# Nanobody variants against a TNase-like domain-containing protein

A lysine on a helix of the target, a TNase-like domain-containing protein, marks the site this nanobody is modelled to cover. Around it lie a glutamate, a methionine and several aromatic side chains from nearby strands and loops.

Target sequence: MIVNVQPYNAIVVGKGYKCVSKFVFDGDTLKLDFKGFEFTARLQWIDTPETQNFKKSTEPAMLKHWAWAERAKTALMDLVYQKSIIAVPLEKDRFDRWVCDCYINRISAANNIQIQLCKAGLAVSYLPFGRHDFINRELVLLRGVITETANANRKKIGIWSEPNFILPADFKKLPYPSKPENQN

Starting nanobody: QWQLVESGGGLVQAGGSLRLSCTASGRTFFINAMGWYRQTAGNEREWVAYINYEGSTDYADSVKGRFTISRDNAKNTVYLQMNSLKPEDTAVYYCAANSGSNLSPELWKETASWGQGTPVTVSS

The two are predicted to dock like this:
Amino acid sequence: MIVNVQPYNAIVVGKGYKCVSKFVFDGDTLKLDFKGFEFTARLQWIDTPETQNFKKSTEPAMLKHWAWAERAKTALMDLVYQKSIIAVPLEKDRFDRWVCDCYINRISAANNIQIQLCKAGLAVSYLPFGRHDFINRELVLLRGVITETANANRKKIGIWSEPNFILPADFKKLPYPSKPENQN
Amino acid sequence: QWQLVESGGGLVQAGGSLRLSCTASGRTFFINAMGWYRQTAGNEREWVAYINYEGSTDYADSVKGRFTISRDNAKNTVYLQMNSLKPEDTAVYYCAANSGSNLSPELWKETASWGQGTPVTVSS
């Protein structure tokens, strides 16, 4: 006998969902669970270094990038392990991931995961071009990720301490096989 | 940090099959990749196969096409289906788990957590 459990079959954009973490894929992507409903969350407005998947390289720039990817992943793991996470889903991307803002315990700038990763120099903020309709929570978050990315850069924290570090956006553009072929 | 328990080893005739399993407990949240190594007397542990959380796999050349690794993330369990077994597959098989995403098999040995091993004997 199979018992059908359908805890939630519709995500309401902009609502906060109290989740637990199930797995961390990399520094900006994790699996969350809301009352038995699992989904992949992609942290909004930041990029972290790209991870390597079983491939090898002797190029120093690639090795450095992948080493920082592991550090960013570990930092996210430590932030979310055995914590209550408020996820605010905003849209689905083309990889079937929910773009989310995520907070430890409660919604605030101090508890925002994206801001904390930027502060540690493990994520880089980017601008949401073409939007003019930010609500106050989003404005606080956007200011936070931009400010803390700039602060980490000025203080040479994390990735900003590495000479000639290839930033995540530039790394994705290299002629080297990218995430679909690499799956890192 | 993790405890790993292997099962499924035993004695089998050449050409036969066995399925090994390994279940992790403890702080399994931090496990990314799981795998299998094997060891014969007087030799170092030899990499056999591994699989990451997302299901990507790789195999030693000596077992490609005969062995299949799989995992059940909900049960924190990895399996090794061993087909077309040969006497040279005789070894103690060890389950391994590691938090790293992109480690070489050699570095993996140094940083992994290990099970106690399950003996496999393939008779002629």

That lysine is K73. In the starting design, binder S101 in CDR3 hydrogen-bonds to it and to target E70. Binder F29 and F30 in CDR1 rest against target M77 and Y81, while binder Y53 in CDR2 covers target F23 and F25. All structures and binding effects here come from computation, not experiment.

## F29Y and N32D

Predicted affinity rises over the starting design with F29Y and N32D, both in CDR1. Binder Y29 keeps most of the phenylalanine's neighbors, gives up target V24 and V80, and hydrogen-bonds to target S21. Where N32 only grazes target F23 and K73, D32 sits against the ring and forms a salt bridge with the lysine. Hydrogen bonds also appear from binder Y53 to target K31 and from the binder S99 backbone to K73. The charge pair is a plausible contributor, though neither edit is tested alone. Both are carried forward.

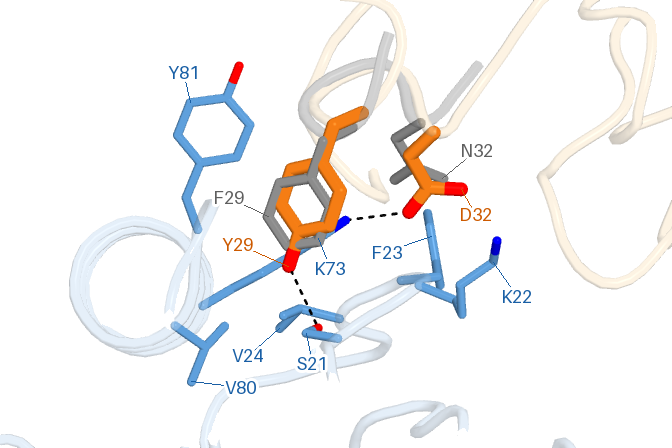
F29Y and N32D near target S21, F23, K73 and Y81, with old side chains gray, new ones orange and target residues blue. In every panel, a dashed line is a polar contact in that particular model; only those that persist from model to model count as bonds in the text.

## Y53T

Y53T in CDR2 is predicted to be strongly deleterious relative to the best design so far. The tyrosine lies against target F23 and F25 and hydrogen-bonds to K31, whereas the threonine variant has no reliable placement. Threonine also has a hydroxyl, but is probably too short to reach the lysine or cover the rings. Y53 stays.

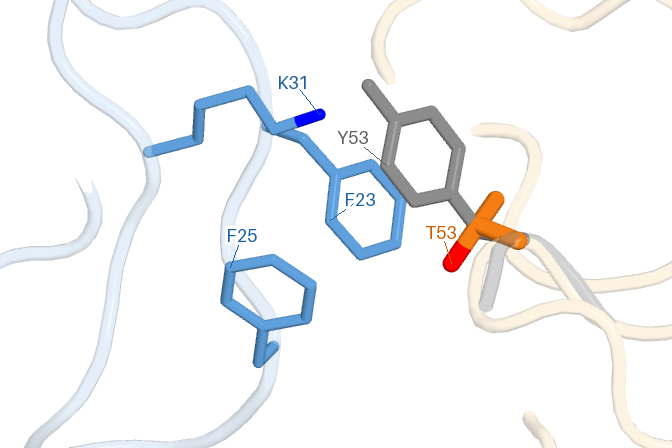
Y53T laid onto the earlier pose, beside target F23, F25 and K31.

## F30V and I31T

Together, the CDR1 edits F30V and I31T are expected to hurt badly. Beforehand, binder F30 contacts target M77 and Y81, and I31 just brushes target F23; afterwards the complex cannot be modelled with confidence. Both edits remove nonpolar surface, but their effects cannot be separated, and neither is kept.

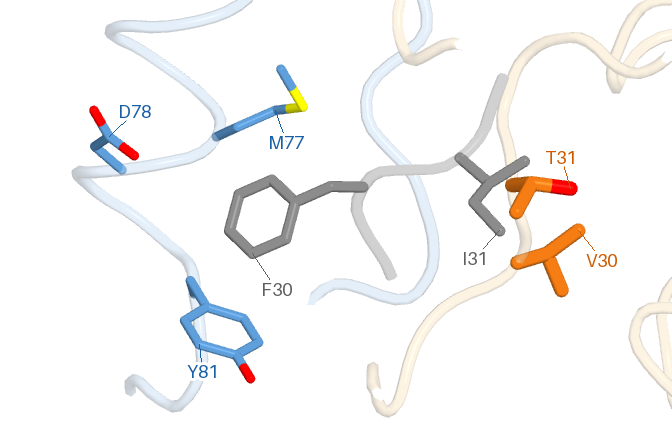
F30V and I31T laid onto the earlier pose, near target M77, D78 and Y81.

## S101Y

With S101Y in CDR3, predicted affinity falls steeply. The serine hydrogen-bonds to target E70 through both backbone and side chain, and no dependable pose remains once it is replaced. A bulky ring likely cannot fit where the small hydroxyl approaches the helix, so S101 is retained.

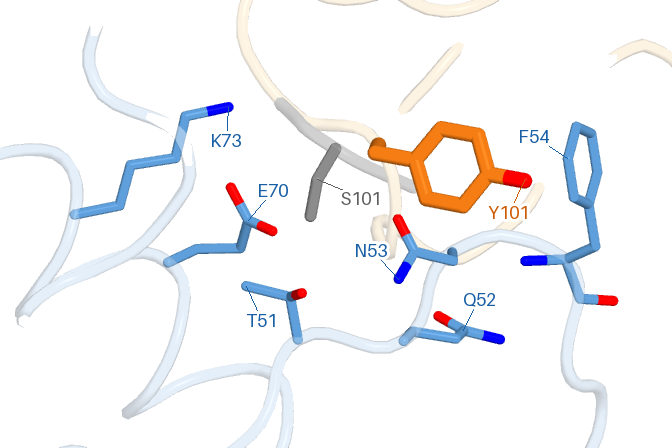
S101Y laid onto the earlier pose, among target T51, Q52, F54, E70 and K73.

## T57N

The CDR2 edit T57N is predicted to be neutral. The threonine has only a glancing contact with target F54, and the asparagine has no consistent partner, suggesting that little is at stake here. The best design so far is unchanged.

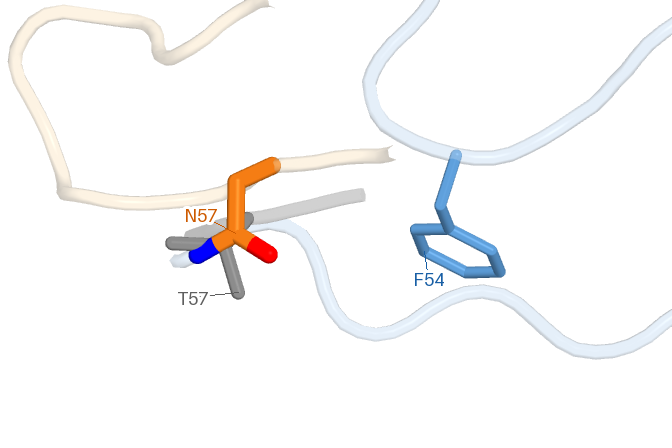
T57N beside target F54.

## F30N

F30N in CDR1 is expected to help. The asparagine gives up the phenylalanine's contact with target Y81, keeps M77, settles against F23 and V24, and hydrogen-bonds to the V24 backbone. Elsewhere, binder S101 gains a hydrogen bond to target K73, while binder Y29 loses its hold on target S21 and K22. An amide can satisfy a strand's exposed backbone as a phenyl ring cannot, which may explain why a polar residue suits this largely hydrophobic patch. N30 is carried forward.

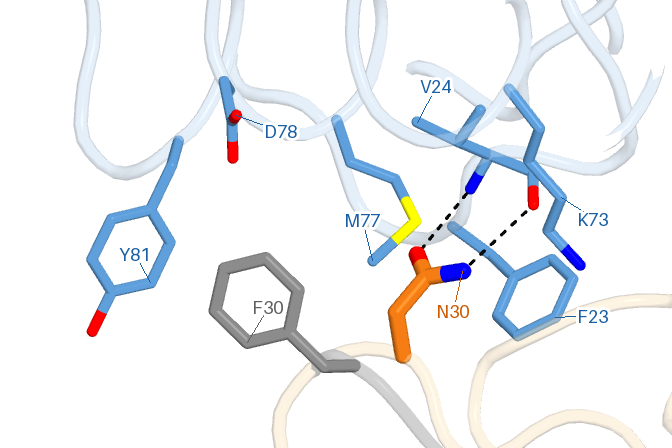
F30N among target F23, V24, K73, M77 and Y81.

## E54S and N102R

Combining E54S in CDR2 with N102R in CDR3 is predicted to be beneficial. Binder S54 retains only a trace of the glutamate's contact with target F25. Binder N102, which at this stage lies against target E70 and bonds to it through the backbone, gives way to an arginine resting on target F54. The pose shifts, and binder S101 gains a hydrogen bond to E70. Arginine's long, flat-tipped side chain suits an aromatic face, but the gain could come from either edit or the shift. Both edits join the best design so far.

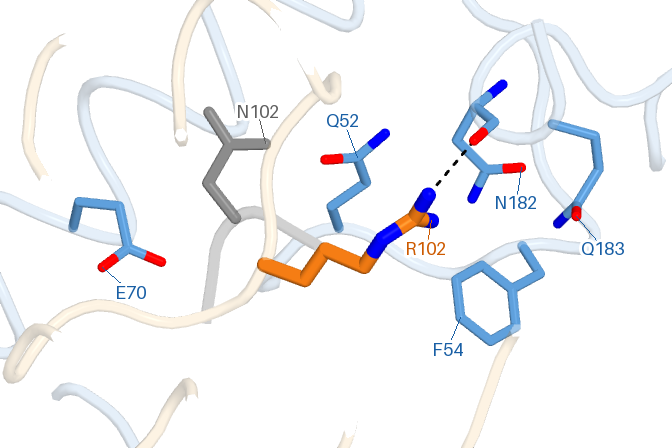
N102R with target Q52, F54 and E70.

## Y29N and S99K

Predicted affinity falls sharply when Y29N in CDR1 accompanies S99K in CDR3. Binder Y29 covers target M77 and Y81 and hydrogen-bonds to the M77 backbone, while the S99 backbone bonds to target K73. The variant finds no trustworthy pose. Losing the ring, or placing a positive charge near K73, could each be responsible. Both edits are dropped.

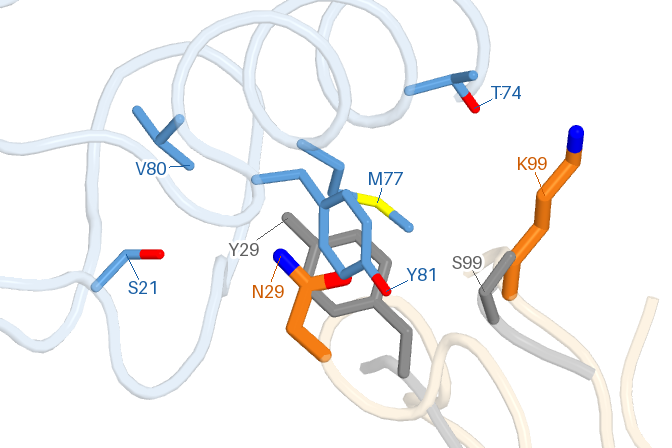
Y29N and S99K near target S21, T74, M77 and Y81.

## R102F

R102F in CDR3 leaves predicted affinity about level. The phenylalanine does not take over the arginine's contact with target F54 and only skims target Q52 and N53. That contact therefore seems dispensable, although R102 stays in the design.

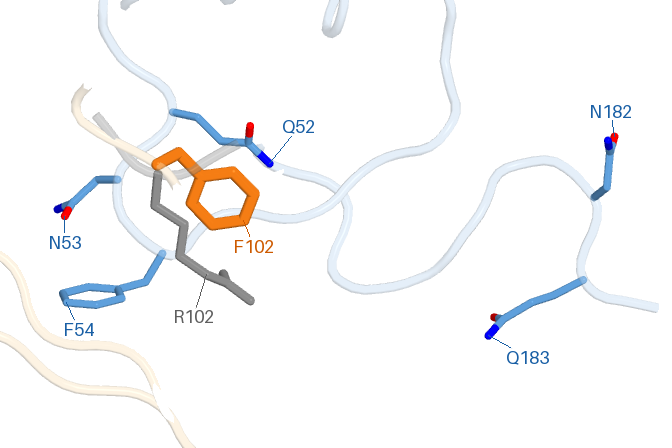
R102F beside target Q52, N53 and F54.

## D32K and D58N

The variant with D32K in CDR1 and D58N in CDR2 is predicted to be highly deleterious. Binder D32 touches target F23 and pairs with K73, and D58 leans on target F54; with the edits, the binding geometry becomes uncertain. Turning a salt bridge into a meeting of two lysines is the likelier cause, though D32K is not isolated. Neither edit is kept.

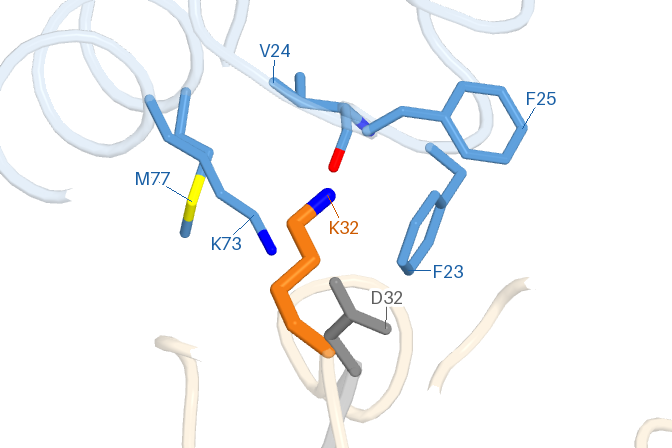
D32K laid onto the earlier pose, near target F23, K73 and M77.

## N30L and S101Y

A large fall in predicted affinity follows N30L in CDR1 with S101Y in CDR3. Leucine cannot reproduce the side-chain hydrogen bond from N30 to target V24, and tyrosine replaces a serine that now touches target T51 and bonds to E70 and K73. No convincing pose emerges. Since S101Y alone is already expected to hurt badly, this discarded variant says little about leucine.

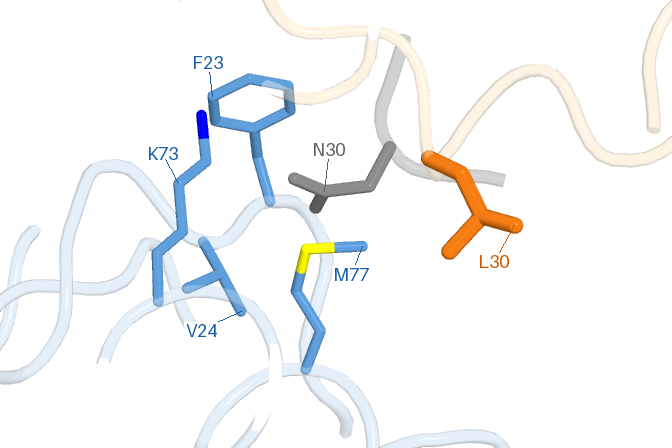
N30L laid onto the earlier pose, among target F23, V24, K73 and M77.

## S99N and R102K

The CDR3 pair S99N and R102K is expected to hurt. Binder N99 keeps the backbone bond to target K73 and adds contact with M77, while K102 leaves target F54 to hydrogen-bond with Q52. The pose shifts, and binder D58 gains a salt bridge with target K56, but binder S101 loses its contact with T51 and its bond to K73. The disturbance at S101 may outweigh the additions, and the pair is not adopted.

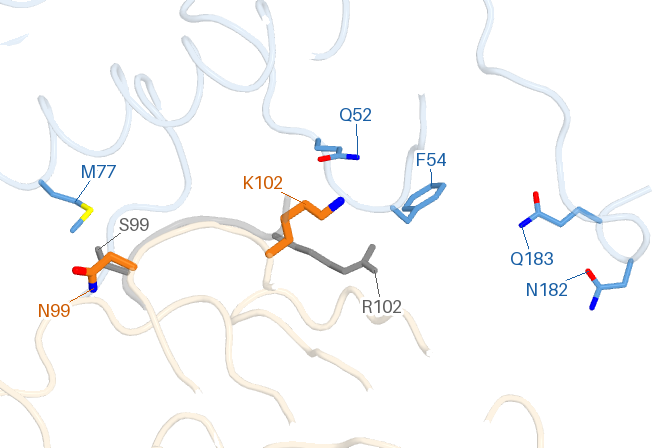
S99N and R102K with target Q52, F54 and M77.

## D58L

Little change in affinity is predicted for D58L in CDR2. Leucine lies against target F54 as the aspartate does, so the charge appears unnecessary. Binder S56 also meets F54, and binder R102 gains a hydrogen bond to target Q52 and contact with E70. The contacts do not explain why these additions bring no benefit. D58 remains.

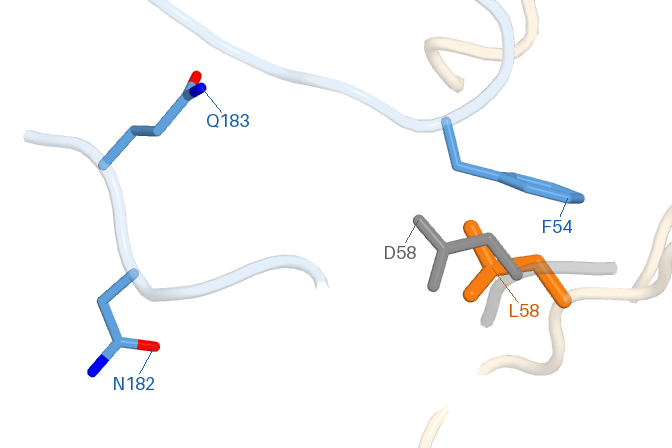
D58L near target F54, N182 and Q183.

## G100I and S101G

G100I with S101G, adjacent in CDR3, is predicted to be severely deleterious. Binder G100 sits at the fringe of target E70 and K73, whereas I100 meets target A75 and L79 in a different pose. G101 keeps none of the serine's contacts. Added bulk at 100, the missing hydroxyl at 101, or both may unseat the loop, and the edits are set aside.

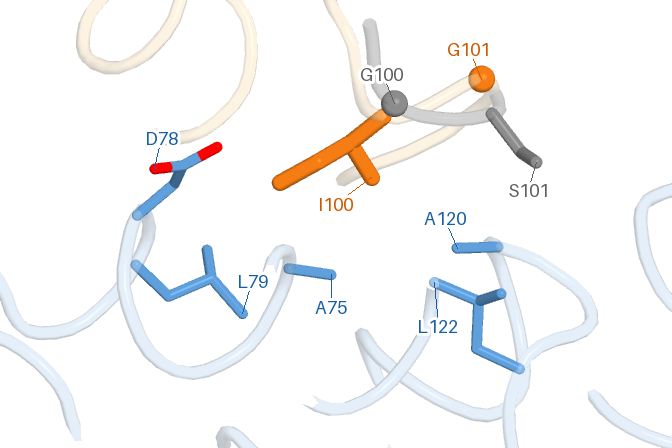
G100I and S101G, with the old binder laid onto the new pose, near target A75, D78 and L79.

## S101E and S104Q

Predicted affinity falls with S101E and S104Q in CDR3. The pose shifts, and binder E101 scarcely reaches target E70, losing the serine's hydrogen bonds. Q104 makes faint contact with target Q52, K56 and S57, where S104 has no stable partner, and binder S56 picks up target F54. Repulsion between E101 and E70 is a reasonable but unisolated explanation. Neither edit is kept.

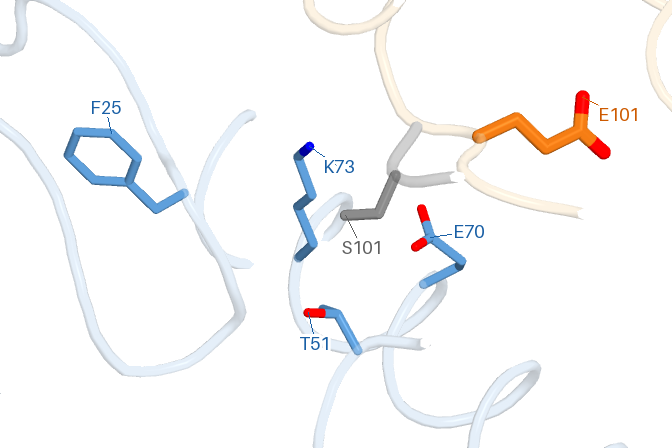
S101E among target F25, T51, E70 and K73.

## The final design and what the target favors

The best design overall carries F29Y, F30N, N32D, E54S and N102R. Its predicted affinity is far above that of the start, and its interface is modelled with confidence.

Final nanobody: QWQLVESGGGLVQAGGSLRLSCTASGRTYNIDAMGWYRQTAGNEREWVAYINYSGSTDYADSVKGRFTISRDNAKNTVYLQMNSLKPEDTAVYYCAANSGSRLSPELWKETASWGQGTPVTVSS

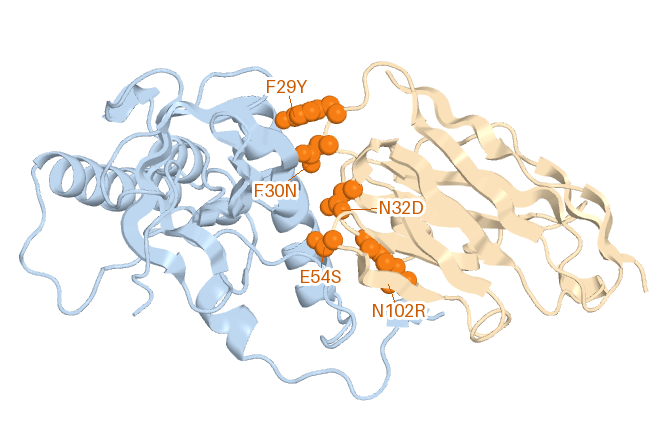
The final complex, with the target pale blue, the binder pale orange and side chains that differ from the start as orange spheres.

In CDR1, the predictions favor a tyrosine at binder position 29 against target M77 and Y81, an asparagine at 30 to bond with the V24 backbone, and an aspartate at 32 facing K73. In CDR2 they favor Y53, spanning target F23 and F25 and reaching K31. In CDR3 they favor a small hydroxyl side chain at 101 bonding to target E70 and K73, supported by the backbone of binder residue 99. Binder positions 57, 58 and 102 are more forgiving, each accepting a substitution with little predicted change.

The clearest things to avoid are shrinking Y53 to threonine and putting a large ring at 101. Paired edits also argue against lysine at 32 or 99 near target K73, an acid at 101 near target E70, and bulk at 100. Extra contacts alone do not ensure higher predicted affinity, particularly when they come at the expense of the hydrogen bonds around binder S101.